The starting design was an antibody Fv set against helices and loops of a DUF1798 domain-containing protein from Staphylococcus.

Target sequence: MTERPFQQLLADISEVESRYIAAREGQQYDFNNDIVPFVGQIDAHLTQTEQATQQFIAQRERIETLLKTLSVSCHDARTSKKQFYDQLKTIKHDIMTIMQ

Starting design: VH: QVQLVQSGAEVKKPGSSVKVSCKASGYDIEDYNINWVRQAPGQGLEWMGWIDPDDGFPYYNPKFKGRVTITADKSTSTAYMELSSLRSEDTAVYYCARDDLDALLAYWGQGTTVTVSS VL: DIVMTQSPDSLAVSLGERATINCRSSQSLPSINGFRLVEWYQQKPGQPPKLLIYKTSERRSGVPDRFSGSGSGTDFTLTISSLQAEDVAVYYCFHSGGYPGTFGGGTKVEIK

Every structure and outcome here reflects a computer model's view of the interface, not a laboratory measurement. Numbering is sequential along each chain; binder residues are marked VH or VL, and unmarked residues are the target's.

The Fv closed around the target loop bearing Arg78. VH Trp50 and VH Leu104 packed against this arginine, while the backbone of CDR-L3 hydrogen-bonded to it. On one side, VH aspartates formed salt bridges with Arg24, Lys81 and Lys82. On the other, CDR-L1 covered a hydrophobic patch comprising Phe31, Val36, Val39 and Val72.

## Round 1: CDR-H1, L1 and L3

The first round combined VH Glu30Ile, VH Asp31Ser, VL Pro30Glu and VL Pro100Arg. VH Glu30 had grazed Ser80 and Lys82, while VH Asp31 had a backbone hydrogen bond to Ser80 and a salt bridge with Lys82. VL Pro30 had rested on Phe31, and VL Pro100 had no lasting contact.

The variant came out far ahead in the prediction and became the incumbent, the design on which further changes were built. VH Ile30 packed against Lys82, and the VH Ser31 backbone bonded to Ser80 and Gln83. VL Glu30 stayed on Phe31, though VL Leu37 left it. VL Arg100 added a backbone hydrogen bond to Arg78, perhaps because removing proline freed the loop, but no single change could be credited.

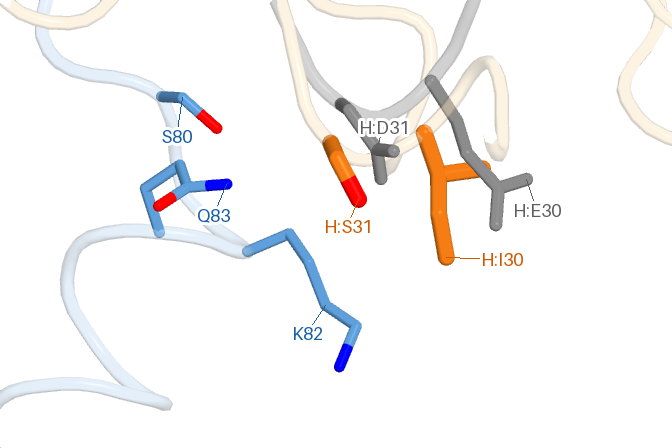
VH Asp31Ser and VH Glu30Ile are shown with old side chains in gray, new ones in orange, and target Ser80, Lys82 and Gln83 in blue. Only one of the repeated predictions is pictured each time, with dashes for its possible hydrogen bonds; some don't hold up in repeat predictions, and the text doesn't count them.

## Round 2: VL position 99

VL Tyr99Phe removed the hydroxyl from a ring lying against Gln28. Predicted affinity was essentially unchanged, and the incumbent stayed. The phenylalanine touched Gln28 and Ala77, suggesting that the ring alone sufficed in this setting.

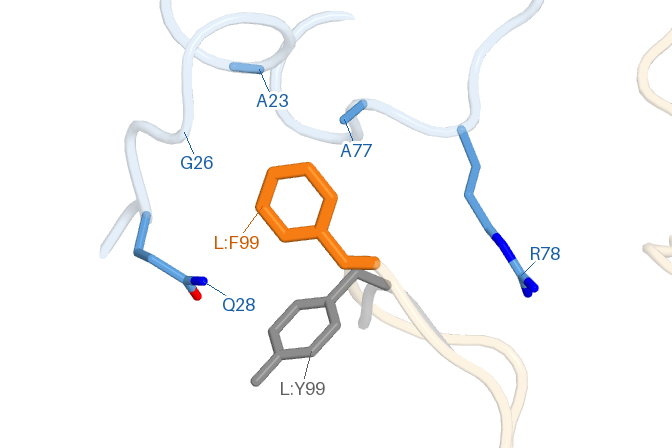
VL Tyr99Phe is shown near target Gly26, Gln28 and Ala77.

## Round 3: VH position 55

VH Asp55Asn neutralized a side chain that formed salt bridges with Arg24 and Lys81 and also packed against the lysine. The variant scored far below the incumbent and was dropped. It could not be placed reliably on the target. Since asparagine is nearly the same size as aspartate, the lost negative charge was the likely cause.

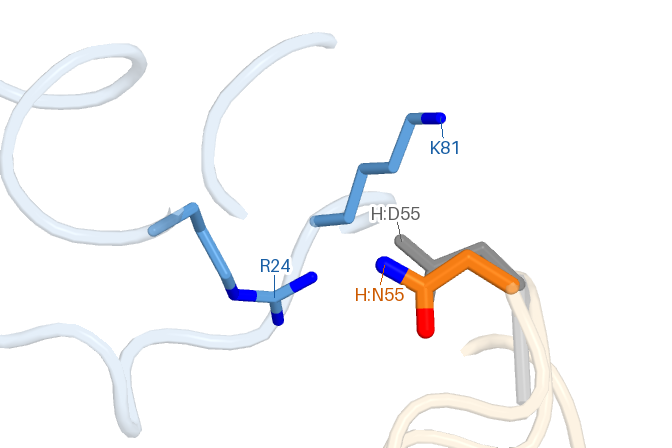
VH Asp55Asn is overlaid on the earlier pose beside target Arg24 and Lys81.

## Round 4: Arginine at VL 96

VL Ser96Arg put a long, positive side chain on a residue whose backbone hydrogen-bonded to Arg78. Predicted affinity decreased sharply, and the serine was retained. No dependable binding geometry emerged. A second arginine may have crowded and repelled the target's own.

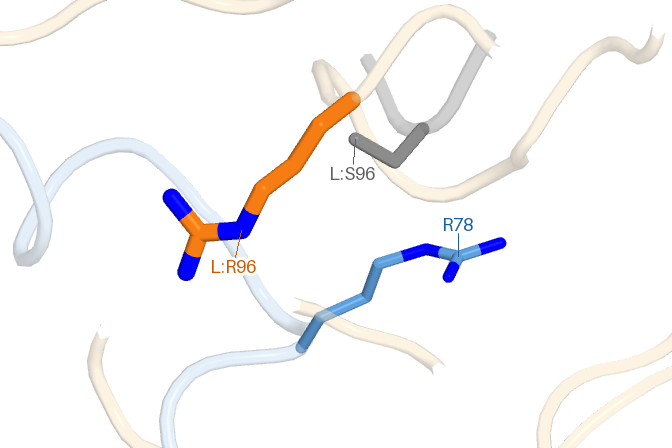
VL Ser96Arg is shown beside target Arg78.

## Round 5: CDR-H2, L1 and L3

VH Asp55Thr was combined with VL Ser31Arg, VL Gly97Thr and VL Arg100Glu. VH Asp55 had paired with Arg24 and Lys81, VL Ser31 had brushed Phe31, VL Gly97 had brushed Arg78, and the VL Arg100 backbone had bonded to Arg78.

The combination came out far behind in the prediction and was discarded. Its placement on the target was uncertain. Judging from round 3, losing VH Asp55 could have been enough, so little could be learned about the other changes.

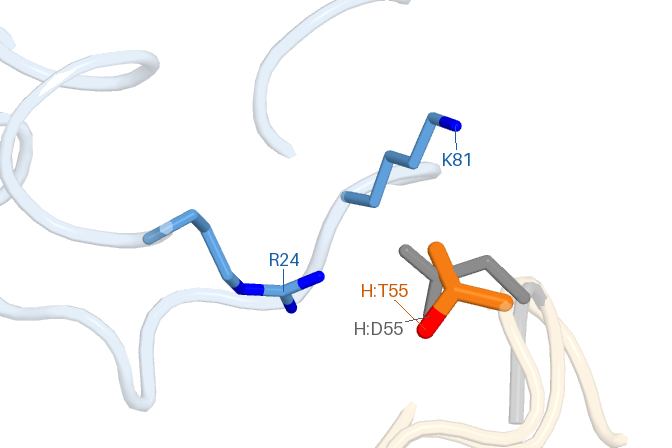
VH Asp55Thr is superimposed on the earlier pose with target Arg24 and Lys81.

## Round 6: Aspartate at VL 96

VL Ser96Asp introduced a negative charge where serine had engaged Arg78 through its backbone. This variant scored about level with the incumbent and was not adopted. A salt bridge to Arg78 took the place of the backbone bond. Charged groups must shed water to pair, and that cost may have cancelled the benefit.

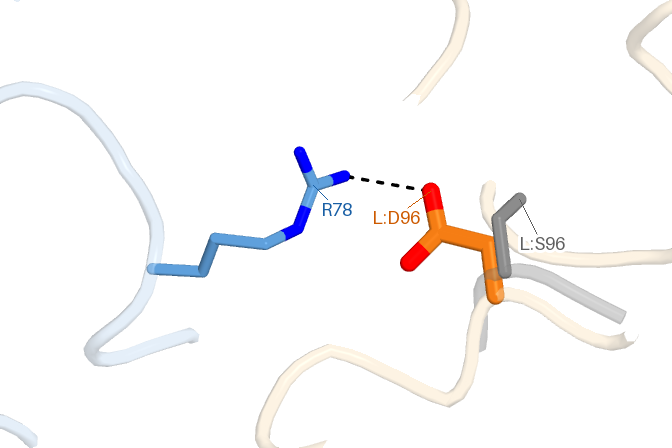
VL Ser96Asp appears next to target Arg78.

## Round 7: Glycine at VL 96

VL Ser96Gly removed the side chain from the same neighbor of Arg78. Predicted affinity increased, making this the new incumbent. The backbone bond survived, VH Asn35 gained a hydrogen bond to Arg78, and VL Phe35 gained packing against Asp76. With arginine strongly disfavored and aspartate making no difference, the position seemed to reward space or backbone freedom more than complementary charge.

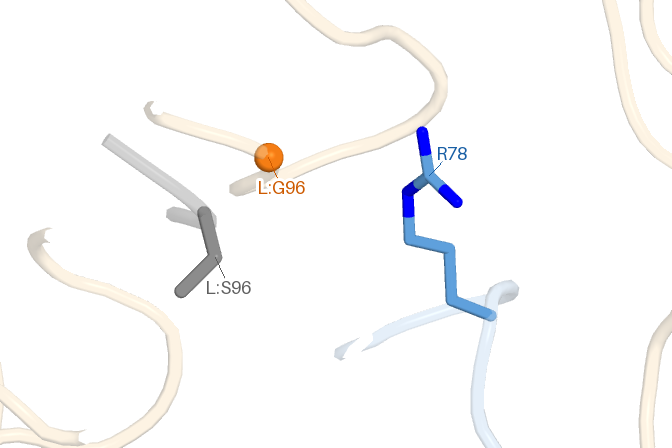
VL Ser96Gly is drawn with target Arg78.

## Round 8: CDR-H2, H3 and L1

This round joined VH Asp55Ser, VH Phe57Leu, VH Leu104Ser and VL Arg36Asn. In the incumbent, VH Asp55 bridged Arg24 and Lys81, VH Phe57 lay on Arg24, and VH Leu104 lay on Arg78. VL Arg36 packed against Asp76 and formed a salt bridge with it.

The variant scored far below the incumbent, which stood. The model gave no trustworthy arrangement of the complex. Removing salt bridges from both chains along with packing around Arg78 was a plausible cause, although the effects could not be separated.

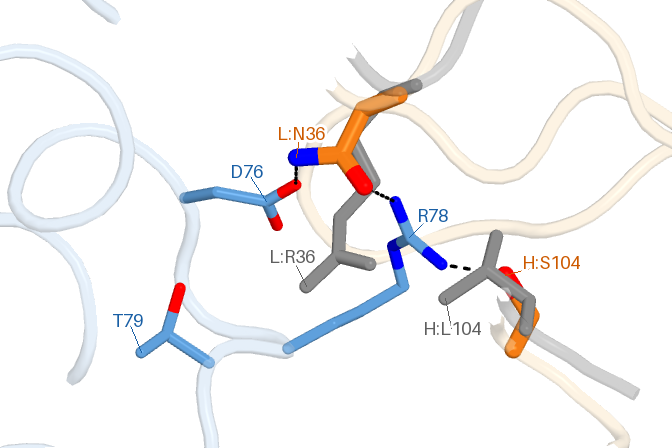
VL Arg36Asn and VH Leu104Ser are shown with target Asp76, Arg78 and Thr79.

## Round 9: VH position 30

VH Ile30Ser exchanged the hydrophobic residue lying on Lys82 for a small polar one. The prediction hardly moved, and isoleucine was kept. Serine only skimmed Ser80 and Lys82, but VH Asp54 now packed against Lys82 and may have compensated. The isoleucine thus appeared dispensable, despite having arrived with the large gain of round 1.

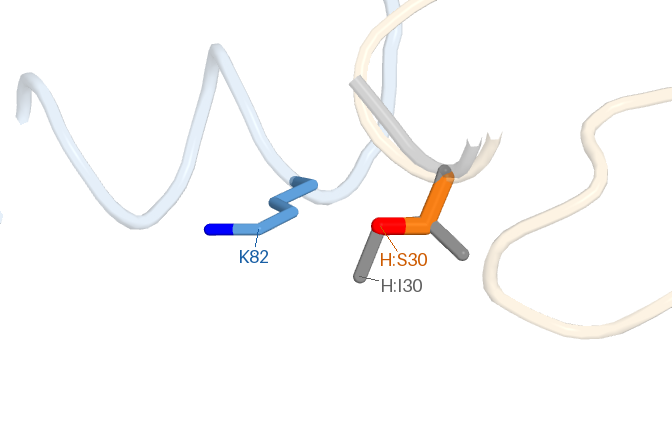
VH Ile30Ser is shown beside target Lys82.

## Round 10: VL position 32

VL Ile32Val trimmed one carbon from a side chain nestled against Phe31, Val39 and Val72. Predicted affinity decreased steeply, and the change was rejected. Valine still reached Phe31 and Val72 but missed Val39. Elsewhere, VH Tyr32 left Gln83 and VL Phe35 left Ser73, while VH Tyr59 gained hydrogen bonds to Arg24. Such scattered effects suggested that underfilling the hydrophobic patch shifted the seating of the whole Fv.

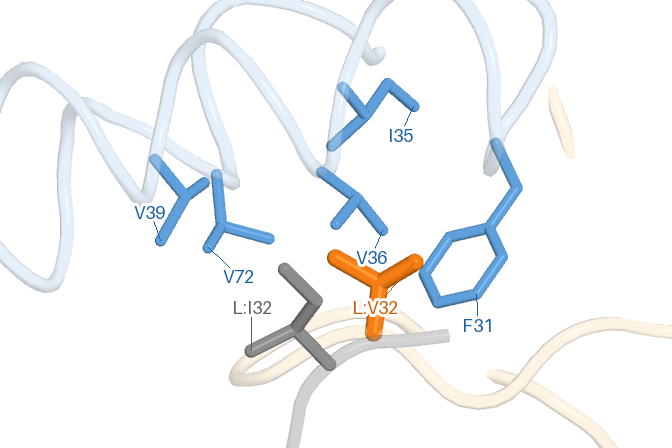
VL Ile32Val is shown among target Phe31, Val36, Val39 and Val72.

## Round 11: CDR-H1, H3 and L3

VH Ile30Arg, VH Tyr32Gln, VH Asp99Ser and VL Tyr99Phe were made together. VH Ile30 had rested on Lys82 and VH Tyr32 on Gln83, while VH Asp99 had only grazed Arg78. VL Tyr99 by now hydrogen-bonded to the Ala23 backbone and packed against Gly26, Gln28 and Ala77.

The set came out far behind in the prediction and was not kept. Without a reliable pose, contacts could not explain the result. Adding positive charge near Lys82 and removing negative charge near Arg78 may both have suited this basic surface poorly.

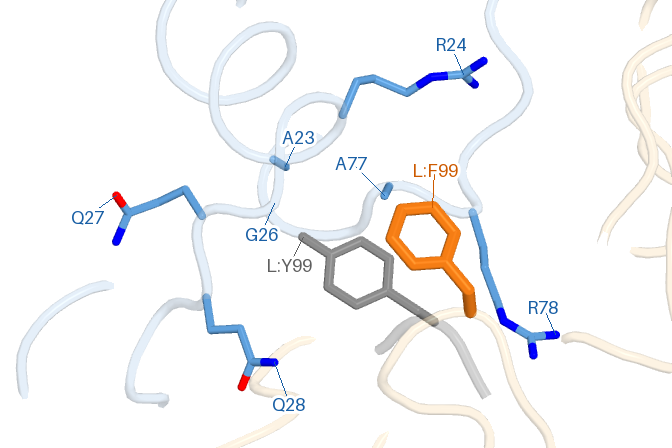
VL Tyr99Phe is drawn with target Ala23, Gly26, Gln28 and Ala77.

## Round 12: VH position 57

VH Phe57Gln replaced the aromatic ring lying on Arg24 with a polar amide. Predicted affinity held roughly steady, leaving the incumbent in place. Glutamine made only glancing contact with Arg24, so the ring's packing seemed to contribute little.

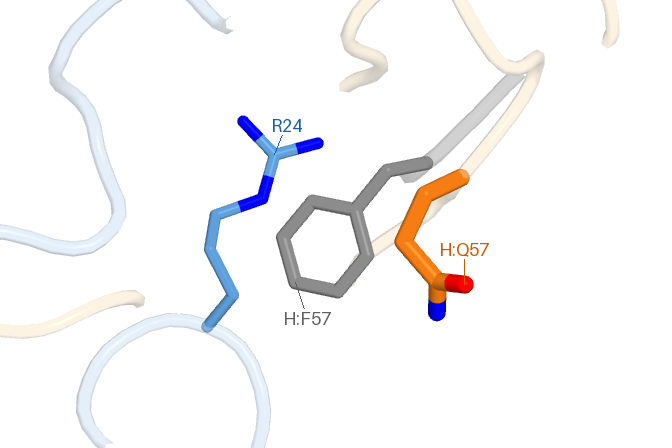
VH Phe57Gln appears beside target Arg24.

## Round 13: VH 57 and VL 36

VH Phe57Leu altered the residue against Arg24, and VL Arg36Lys altered the salt-bridge partner of Asp76. The pair scored below the incumbent and was set aside. Leucine still packed against Arg24, and VH Tyr59 gained a bond to that residue's backbone, but the lysine made no persistent target contact. Because VH 57 had tolerated glutamine, suspicion fell on the lysine, which lacks arginine's reach and broad guanidinium group. It was not, however, tested alone.

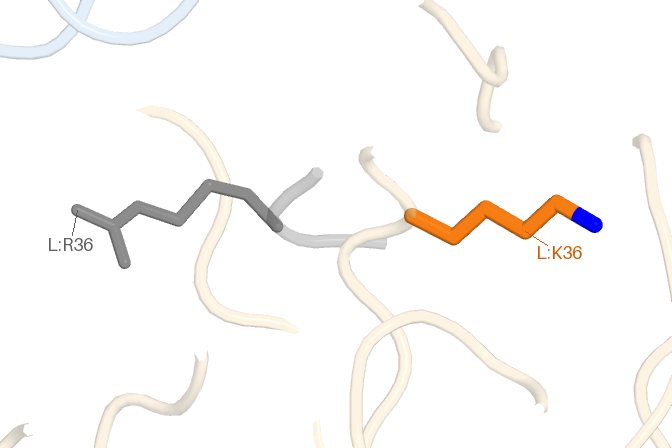
VL Arg36Lys is shown with the old binder overlaid on the new pose and no target residue near enough to draw.

## Round 14: VL position 98

VL Gly98Pro placed a rigid ring where glycine had lightly touched Asp76 and Arg78. Predicted affinity decreased, so glycine remained. Proline merely brushed the stretch from His75 to Arg78, while VL Phe35 lost its packing with Ser73 and Asp76, and VH Tyr32 lost Gln83. Constraining CDR-L3 probably disturbed the fit of other loops.

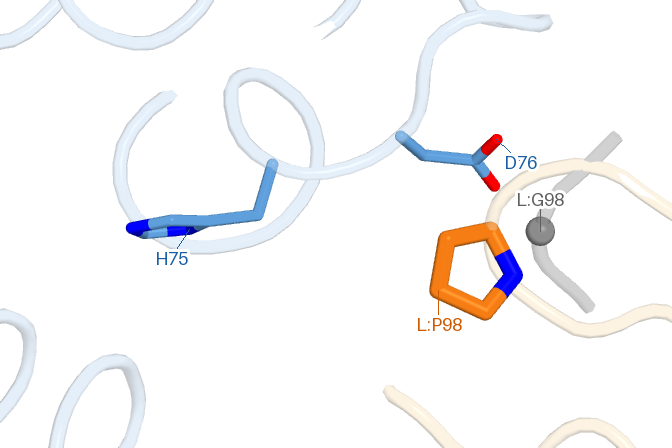
VL Gly98Pro is shown near target His75 and Asp76.

## Round 15: VL position 99 revisited

VL Tyr99Phe was tried alone again, now with the tyrosine bonded to the Ala23 backbone and packed against Gly26, Gln28 and Ala77. It came out ahead in the prediction and became the incumbent. Phenylalanine kept only the Gly26 and Ala77 contacts, and VH Asp55 lost its salt bridge with Lys81, so the contacts did not explain the gain. The sole sequence difference from round 2 was VL Gly96, which may have altered how the loop presented the ring.

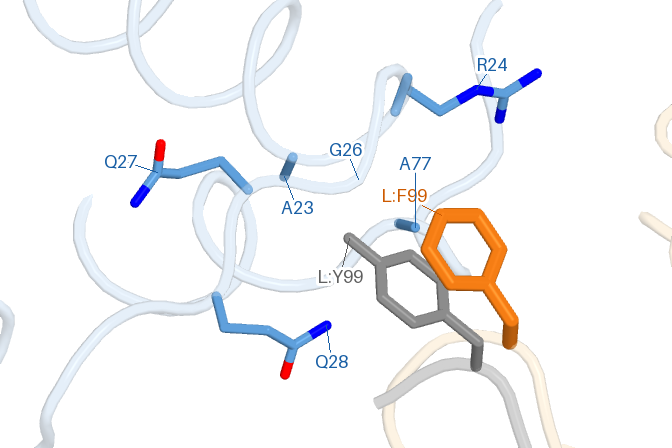
VL Tyr99Phe appears among target Ala23, Gly26, Gln28 and Ala77.

## Round 16: VH 54 and VL 60

VH Asp54Tyr enlarged a residue at the fringe of Lys81 and Lys82, and VL Arg60Ala shortened one with no stable target contact. The pair scored above the incumbent and replaced it. Tyrosine packed against both lysines, VH Asp55 regained its bridge to Lys81, and VH Phe57 settled back onto Arg24. VL Ala60 remained out of contact. An aromatic ring lying along the lysines' hydrocarbon stems was the likelier explanation, though neither change was isolated.

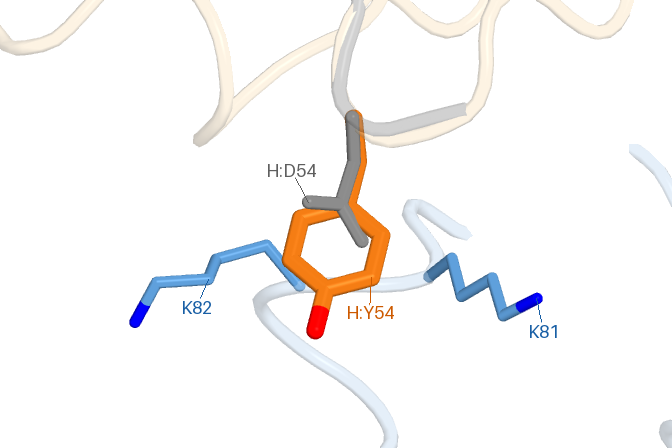
VH Asp54Tyr is shown with target Lys81 and Lys82.

## The resulting design

The best design overall was that of round 16, which scored far above the start. It carried VH Glu30Ile, VH Asp31Ser and VH Asp54Tyr, together with VL Pro30Glu, VL Arg60Ala, VL Ser96Gly, VL Tyr99Phe and VL Pro100Arg.

Final design: VH: QVQLVQSGAEVKKPGSSVKVSCKASGYDIISYNINWVRQAPGQGLEWMGWIDPYDGFPYYNPKFKGRVTITADKSTSTAYMELSSLRSEDTAVYYCARDDLDALLAYWGQGTTVTVSS VL: DIVMTQSPDSLAVSLGERATINCRSSQSLESINGFRLVEWYQQKPGQPPKLLIYKTSERASGVPDRFSGSGSGTDFTLTISSLQAEDVAVYYCFHGGGFRGTFGGGTKVEIK

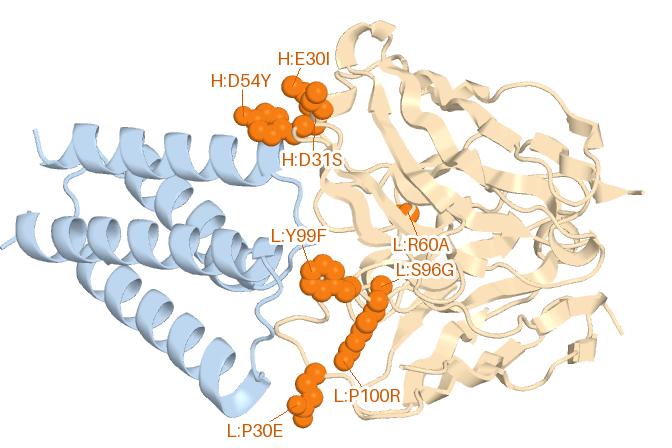
The whole final complex is shown with the target in pale blue, the binder in pale orange, and side chains that differ from the start as orange spheres.

## What the target wants from a binder

The predictions favored enclosing Arg78 without crowding it. In the confidently modelled final interface, VH Trp50 and VH Leu104 supplied packing, VH Asn33 and VH Asn35 hydrogen bonds, and VH Asp99 a salt bridge. CDR-L3 held the target loop largely through its backbone, and did best with glycine at VL 96 and VL 98 and phenylalanine at VL 99.

Around that center, they favored a negative charge at VH 55 facing Arg24 and Lys81, alongside VH Asp52, and the full bulk of isoleucine at VL 32 on the hydrophobic patch. Less direct evidence supported arginine at VL 36 opposite Asp76 and an aromatic ring at VH 54. VH 30 and VH 57 tolerated polar replacements.

The changes to avoid, by these predictions, were neutralizing VH 55, shortening VL 32, placing a large positive residue at VL 96, and stiffening VL 98 with proline.